The target is ADP-ribosyl-(dinitrogen reductase) hydrolase from Enterobacteriaceae, possibly a single domain of it.

Target sequence: MTIVISKEIEDKLTNKHKVTIKEVHESLANFKGNLLIDNREQHRTNPPTNWFIAETNQRRELKVCFMIIDGDIHIKTAFEPNELERKIYAKHGKKTA

Starting antibody Fv, numbered sequentially along each chain (H: heavy, L: light; target residues carry no prefix): VH: QVQLVQSGAEVKKPGSSVKVSCKASGGDDDYTDVSWVRQAPGQGLEWMGWIYIVDDDKNYAQKFQGRVIITADESSNTAYMELNSLKSEDTAVYYCAKHGGGFGAADDPGYTPGLAIWGQGTMVTVSS VL: DIVLTQTPLSLPVSLGDQASISCRSSQSLQDKNRNNDLHWYLQKPGQSPKLLIYKASNRASGVPDRFSGSGSGTDFTLKISRVEAEDLGVYFCSQTSHSDRITFGAGTKLELK

Modelled complex:
């Protein structure tokens, strides 16, 4: 399983969202909850887009969106979540211990 | 409650371009997805395209591919639709409409599928 | 493209009548979760469309309970139990099921006899 970040995605993360590749890797490594599926009508993809919220090592919260293609993680975007996204993740994305 | 306010009516010559703005106000974190829909006089509704503002992700209806450019300015909560190479059949009211909030949980307060909130419309008349 | 066929195109009524509007889809609109991605809008004269029913049967906020939606797959119905003057206008069905694009039915004009 490999994390794939295309040049186009890397440029968007860096220039638009001010998110580094390192921060994406940190959030993936720190992720502990459940994956959610983006079911919004205009955002549906095949295979589905998964998302989660996790912190970087510097405690920056990131929403990370990715697809699983041929067993690899293909990053679609990552940015700081808004208040609604945090509430949805808190409600549905936390594992019950 | 989010309100969508569009730019004013325009009269254009064939072959020119028009750019309509759609500014959101009163919304918190849920102004993220905008569609553009047009309605020719006496006719039905025709979807033109969509933008996910925070990620600048876009999708255009096939009929308009190559002629429509949808953009946004996140800092001003404003979406834009530009239609190029105007023809007389492009005479229509152009609406922006916000998609509902939420991420697929039907019991979420902000989750409403479909086009939940519409702008007032912008009349674009194309005549020589 | 998914084609939505509305019938009738014009529906003359008297106030207090029950009204029924059909929307038929060229393809099933039912998703993997058995939701039907069919929505209804009302456009009153001189106004923008307003969302009335989402996912076939759910009333949008502020929509009176005299409006109800039903159906699944390819056949959908909007009913108004007792038509009021404020219900007059054009009703559109719309689909979002096969997500490359949104499409609309041609509309049904609800008007007084």
């Amino acid at each position: 399983m490999t994390i794939v970040i295309s040049k186009e995605i890397e440029d968007k993360l860096t220039n638009k969202h001010k998110v580094t590749i390192k921060e994406v890797h940190e959030s993936l490594a720190n992720f502990k909850g459940n994956l959610l599926i983006d079911n919004r009508e205009q955002h549906r993809t095949n295979p589905p887009t998964n998302w989660f919220i996790a912190e970087t090592n510097q405690r920056r919260e990131l929403k990370v969106c990715f697809m699983i293609i041929d067993g690899d993680i293909h990053i679609k975007t990552a940015f700081e979540p808004n208040e609604l996204e945090r509430k949805i993740y808190a409600k549905h994305g936390k594992k019950t211990a | 409650q989010v309100q969508l306010v569009q730019s004013g009516a325009e009269v254009k010559k064939p072959g020119s371009s028009v750019k309509v703005s759609c500014k959101a106000s009163g919304g918190d974190d849920d102004y993220t997805d905008v569609s553009w829909v047009r309605q020719a006089p006496g006719q039905g509704l025709e979807w033109m395209g969509w933008i996910y503002i925070v990620d600048d992700d876009k999708n255009y209806a096939q009929k308009f591919q190559g002629r429509v450019i949808i953009t946004a300015d996140e800092s001003s909560n404003t979406a834009y639709m530009e239609l190029n190479s105007l023809k007389s059949e492009d005479t229509a009211v152009y609406y922006c409409a916000k998609h509902g909030g939420g991420f697929g949980a039907a019991d979420d307060p902000g989750y409403t599928p479909g086009l939940a909130i519409w702008g007032q419309g912008t009349m674009v008349t194309v005549s020589s | 493209d998914i084609v939505l066929t509305q019938t009738p195109l014009s529906l003359p009524v008297s106030l207090g009548d029950q009204a029924s509007i059909s929307c038929r889809s060229s393809q099933s609109l039912q998703d993997k979760n058995r939701n039907n991605d069919l929505h209804w809008y009302l456009q009153k004269p001189g106004q923008s469309p307003k969302l009335l029913i989402y996912k076939a049967s759910n009333r949008a906020s502020g929509v009176p309970d005299r409006f109800s939606g039903s159906g699944s797959g390819t056949d959908f119905t909007l009913k108004i139990s007792r038509v009021e003057a404020e219900d007059l206008g054009v009703y559109f069905c719309s689909q979002t099921s096969h997500s490359d694009r949104i499409t609309f039915g041609a509309g049904t004009k609800l008007e007084l006899k």

All structures and binding outcomes here come from prediction, and none has been measured.

The first step is H:Asp30→His in CDR-H1, where the aspartate has no steady target contact. The substitution yields a binder predicted to grip the target less firmly than the starting design. The model cannot place the variant reliably, and no lost contact explains why. The start remains the working design.

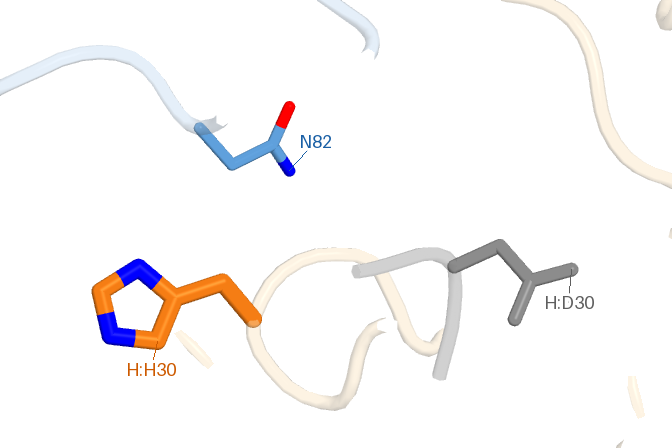
H:Asp30→His near Asn82, with the old side chain gray, the new one orange and the target blue. These views use one predicted model apiece and draw its polar contacts as dashes; the text follows the consensus of the predictions, so the two can differ.

H:Asp108→Gly removes a CDR-H3 carboxylate that forms a salt bridge with Lys91. Predicted affinity drops sharply, and no dependable binding mode emerges. Glycine probably costs the charge pair and loosens the loop as well. Asp108 stays.

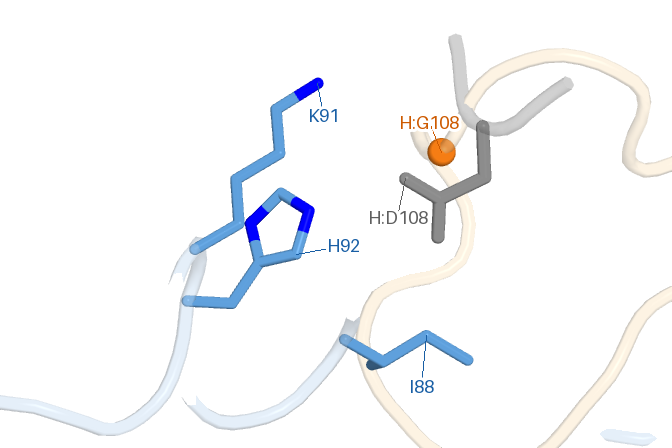
H:Asp108→Gly with Ile88, Lys91 and His92.

H:His99→Thr changes a CDR-H3 residue that hydrogen-bonds to Gln42 and rests against it. Following this substitution, the binder is expected to bind more weakly. Its placement is uncertain, but threonine is plausibly too short to reach Gln42 as the imidazole does. The histidine is retained.

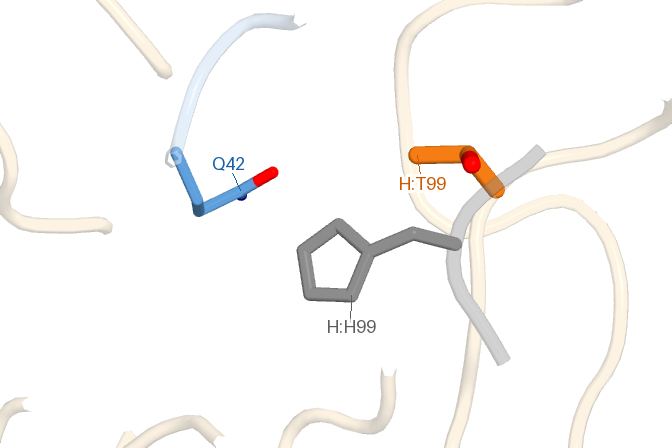
H:His99→Thr beside Gln42.

Next is H:Asp55→Ala in CDR-H2. The aspartate forms a salt bridge with Lys12, hydrogen-bonds to His17 and Thr77, and lies against Lys12 and Thr77. Modelled binding is severely impaired, with no reliable docked structure. A methyl group can supply none of these polar bonds, which likely accounts for the loss. The working design is unchanged.

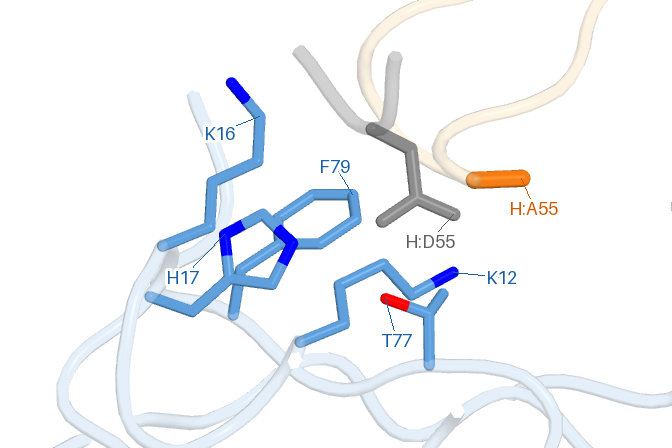
H:Asp55→Ala among Lys12, Lys16, His17, Thr77 and Phe79.

H:Tyr31→Ser in CDR-H1 comes together with L:His98→Gln in CDR-L3; neither old residue touches the target consistently. The pair yields a binder predicted to grip more firmly than the working design. H:Ser31 only grazes Arg40, Asn82 and Glu85, and L:Gln98 brushes Gln42. Nearby, H:Asp28 gains a backbone-to-backbone hydrogen bond with Leu84, while H:Asp29 and H:Asp30 gain hydrogen bonds to Asn82. Removing the bulky ring may let CDR-H1 settle closer, though neither substitution can be credited alone. Both enter the working design.

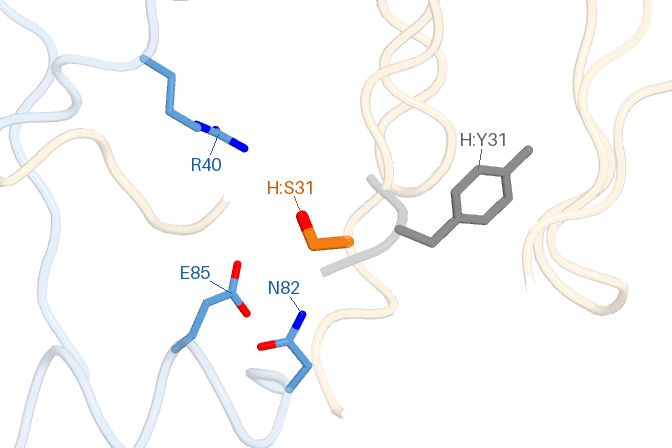
H:Tyr31→Ser with Arg40, Asn82 and Glu85.

H:Phe103→Tyr and H:Gly114→Ala both fall in CDR-H3. The phenylalanine sits against Asp38, Arg40, Trp51, Lys63 and Glu85, with a backbone bond to Asn39, and the glycine backbone hydrogen-bonds to Glu41. Together the substitutions greatly lower computed affinity, leaving the binding mode unresolved. The added hydroxyl could crowd the site, or the methyl could disturb the backbone facing Glu41. Neither is kept.

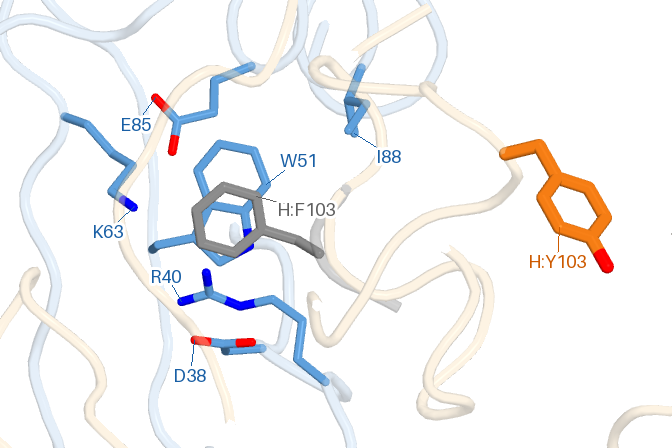
H:Phe103→Tyr with Asp38, Arg40, Trp51, Lys63, Glu85 and Ile88.

H:Val34→Ile enlarges a CDR-H1 residue that makes no lasting target contact. With it, the binder is predicted to bind more strongly. Isoleucine also stays off the target, but H:Asp33 now touches and hydrogen-bonds to Gln42, and H:Trp50 bonds to the Gln42 backbone. H:Asp28 gives up its Leu84 bond and a salt bridge to Lys87, and H:Asp29 loses a bond to Asn82. The benefit seems indirect, perhaps from internal packing that repositions the loop. Ile34 is carried forward.

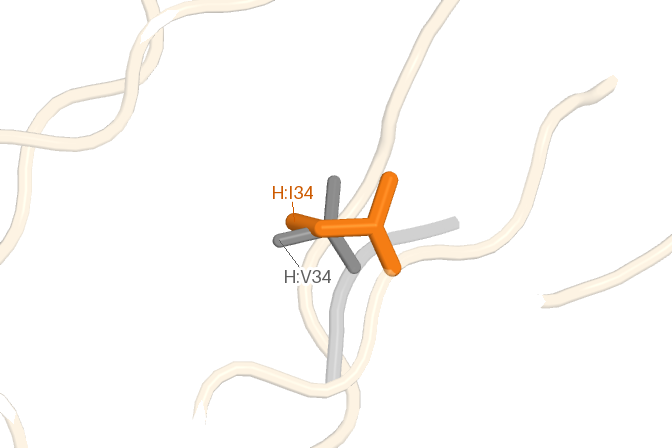
H:Val34→Ile, with no target residue close enough to be drawn.

H:Asp56→Tyr replaces a CDR-H2 residue lying against Lys16. Binding is heavily impaired in the prediction, and the variant has no trustworthy placement. A small acid presumably suits this lysine-bearing helix better than a large neutral ring. Asp56 remains.

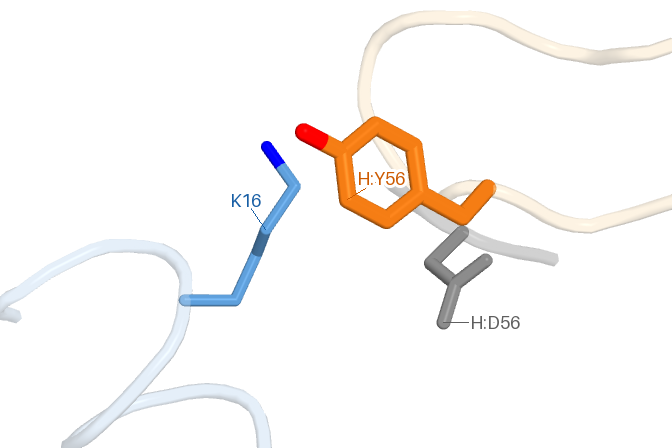
H:Asp56→Tyr beside Lys16.

H:Asp30→His returns, now in a design where the aspartate just skims Asn82 and Leu84. It yields a binder expected to hold the target more firmly than the working design. The histidine nestles against Phe79, Pro81, Asn82 and Glu85 and hydrogen-bonds to Glu85. H:Asp28 gains a bond to Asn82, and H:Phe103 gains contact with Leu84 and Ile88. Lost are the H:Ser31 bond to Glu85, the H:Asp33 salt bridge to Arg40 and the H:Trp50 bond to the Gln42 backbone.

An imidazole offers a flat face and a hydrogen-bond donor where aspartate would bring like charge toward Glu85. Since the same substitution fared worse in the first step, its value apparently depends on the intervening changes, plausibly those at H:31 and H:34. His30 joins the working design.

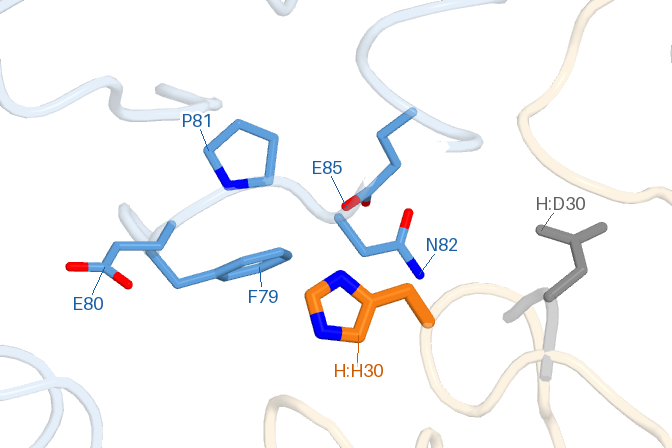
H:Asp30→His with Phe79, Glu80, Pro81, Asn82 and Glu85.

H:Phe103→Asp is paired with H:Gly114→Leu. The ring now rests on Leu84, Glu85 and Ile88, and the glycine still bonds to Glu41. The combination cuts predicted affinity steeply, and no convincing complex forms. A carboxylate is likely a poor match for two aliphatic side chains and a glutamate, while leucine may not fit where glycine does. The effects cannot be separated, and both are dropped.

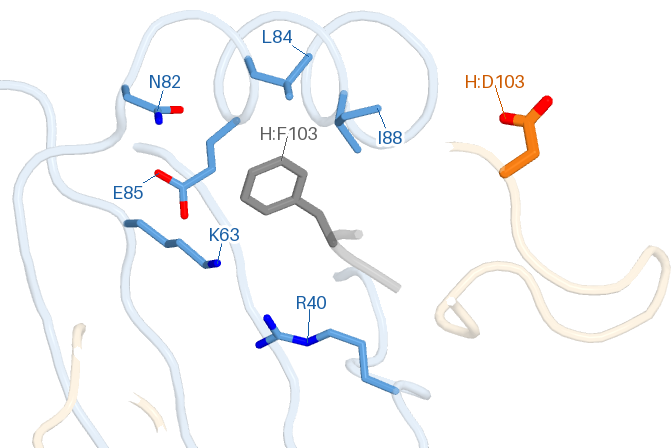
H:Phe103→Asp with Arg40, Lys63, Asn82, Leu84, Glu85 and Ile88.

The next step combines H:Val54→Met and H:Asp107→Arg. The CDR-H2 valine lightly touches Lys16, His17 and Phe79; the CDR-H3 aspartate pairs with Lys91 and hydrogen-bonds to His92. After these substitutions, computed binding is weaker. Methionine settles against Phe79, but arginine finds no stable partner. H:Asp33 also loses Gln42, and H:Asp55 loses its backbone bond to Lys12. Charge reversal opposite Lys91 is the likelier cause, although it is not tested alone. Neither substitution is adopted.

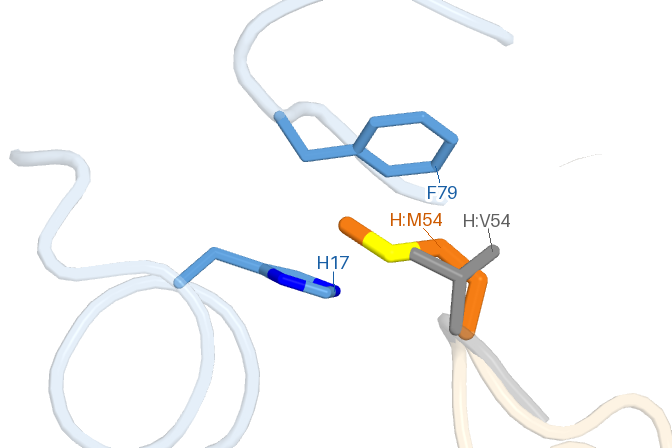
H:Val54→Met with His17 and Phe79.

H:Asp28→Glu lengthens a CDR-H1 side chain that hydrogen-bonds to Asn82 and touches Leu84. Predicted binding is badly impaired. Glutamate instead forms a salt bridge with Lys87, and H:His30 loses its contacts with Phe79 and Pro81 and its bond to Glu85. H:Asp33 regains Arg40, H:Tyr52 meets Arg40, and H:Val54 meets Phe79, evidently without compensating. The extra methylene may draw the loop out of register despite preserving charge. Asp28 stays.

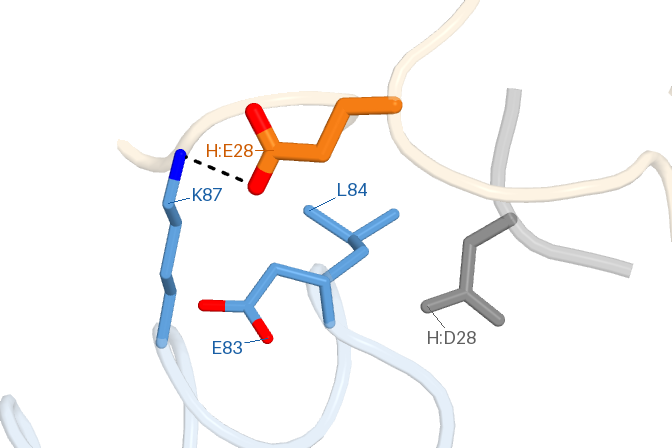
H:Asp28→Glu with Glu83, Leu84 and Lys87.

H:Phe103→Met swaps the ring on Leu84, Glu85 and Ile88 for a flexible nonpolar chain. The resulting binder is modelled to grip about as firmly as the working design. Methionine covers the same residues, suggesting that hydrophobic bulk matters more than aromaticity. H:Gly104 gains a backbone bond to Trp51 and H:Asp107 leans on His92, while H:Asp33 loses Gln42. With no clear gain, phenylalanine is retained.

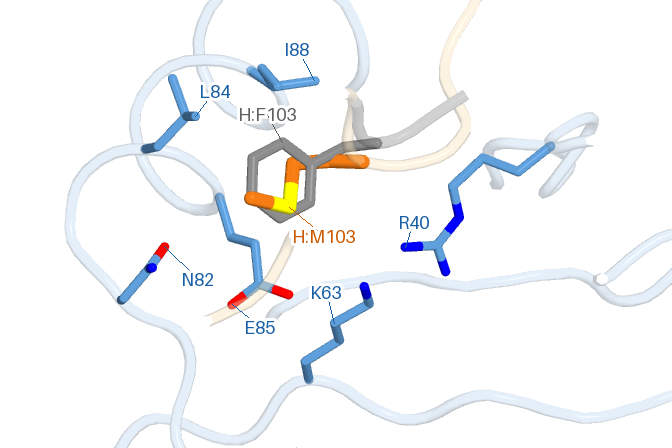
H:Phe103→Met with Arg40, Lys63, Asn82, Leu84, Glu85 and Ile88.

H:Ile53→Ser alters a CDR-H2 residue in only glancing contact with Lys16. It lowers expected affinity substantially. Serine grazes Lys16 too, but H:Asp28 loses its Asn82 bond and H:His30 leaves Phe79 and Pro81. New contacts arise from H:Tyr52 and H:Phe103 to Arg40, and from H:Val54 to Phe79. Isoleucine probably braces the neighboring loops from within, and it stays.

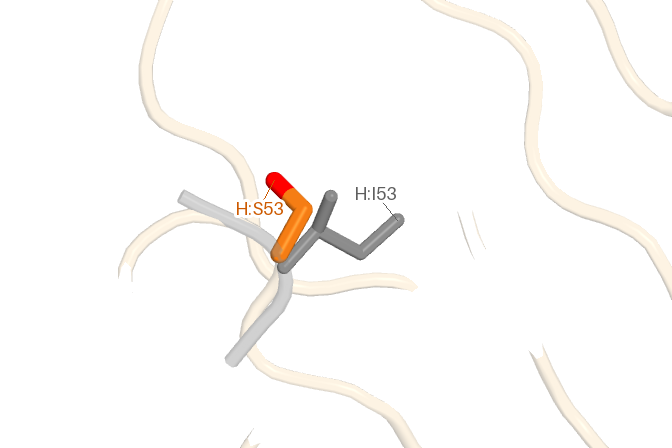
H:Ile53→Ser, with no target residue near enough to be drawn.

H:Gly104→Gln adds a side chain where CDR-H3 passes lightly over Ile37, Asn39 and Arg40. Following this substitution, the binder is predicted to bind about as strongly as before. Glutamine lies against Trp51, so there appears to be room, but the contact may only offset the cost of ordering a long polar chain. Glycine is kept.

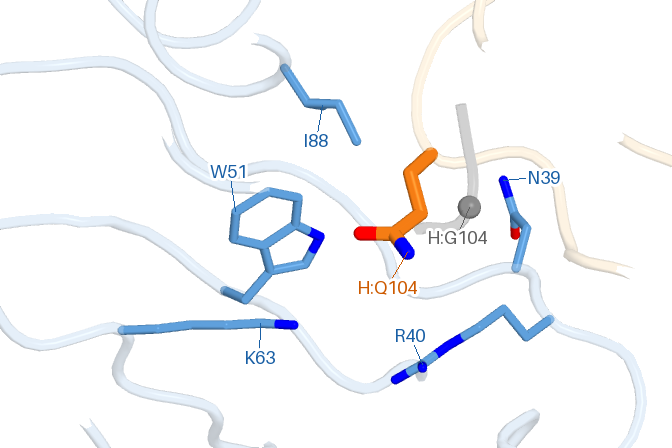
H:Gly104→Gln with Asn39, Arg40, Trp51, Lys63 and Ile88.

The best design overall carries H:Asp30→His, H:Tyr31→Ser, H:Val34→Ile and L:His98→Gln. It is predicted to bind far better than the start, with a confidently modelled interface.

Its sequence: VH: QVQLVQSGAEVKKPGSSVKVSCKASGGDDHSTDISWVRQAPGQGLEWMGWIYIVDDDKNYAQKFQGRVIITADESSNTAYMELNSLKSEDTAVYYCAKHGGGFGAADDPGYTPGLAIWGQGTMVTVSS VL: DIVLTQTPLSLPVSLGDQASISCRSSQSLQDKNRNNDLHWYLQKPGQSPKLLIYKASNRASGVPDRFSGSGSGTDFTLKISRVEAEDLGVYFCSQTSQSDRITFGAGTKLELK

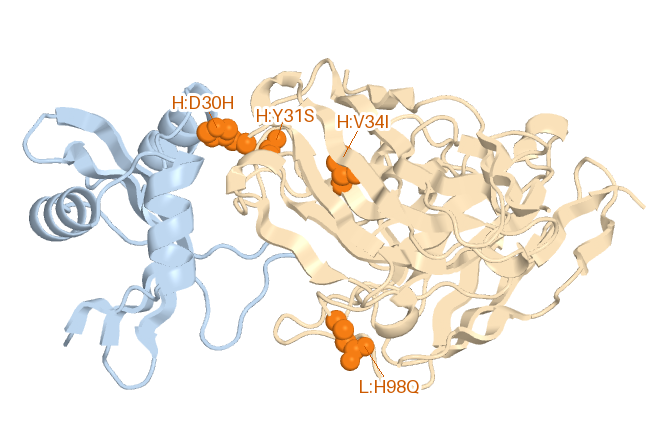
The whole final complex, target pale blue and binder pale orange, with side chains that differ from the start as orange spheres.

The predictions favor acids facing the target's lysines: H:Asp55 at Lys12, His17 and Thr77, H:Asp56 by Lys16, and H:Asp107 and H:Asp108 along the Lys91 helix. The Glu41–His43 loop is held by hydrogen bonds from H:Asp33, H:His99, the H:Gly114 backbone, L:His39 and L:Thr96, with H:Trp50 and H:Tyr52 supplying aromatic packing. Leu84 and Ile88 suit a sizeable nonpolar residue at H:103, either phenylalanine or methionine. The stretch from Phe79 to Glu85 favors a short acid at H:28 and histidine at H:30, the latter seen to help only in a design already carrying serine at H:31 and isoleucine at H:34.

The predictions argue against removing or reversing the lysine-facing charges, lengthening H:Asp28, or replacing H:His99 or the supporting H:Ile53 with small polar residues. Polar residues at H:103 and side chains at H:114 also warrant caution, though they were tried only together. New contacts alone are a poor guide, since variants that gain some while displacing H:His30 are predicted to bind much more weakly.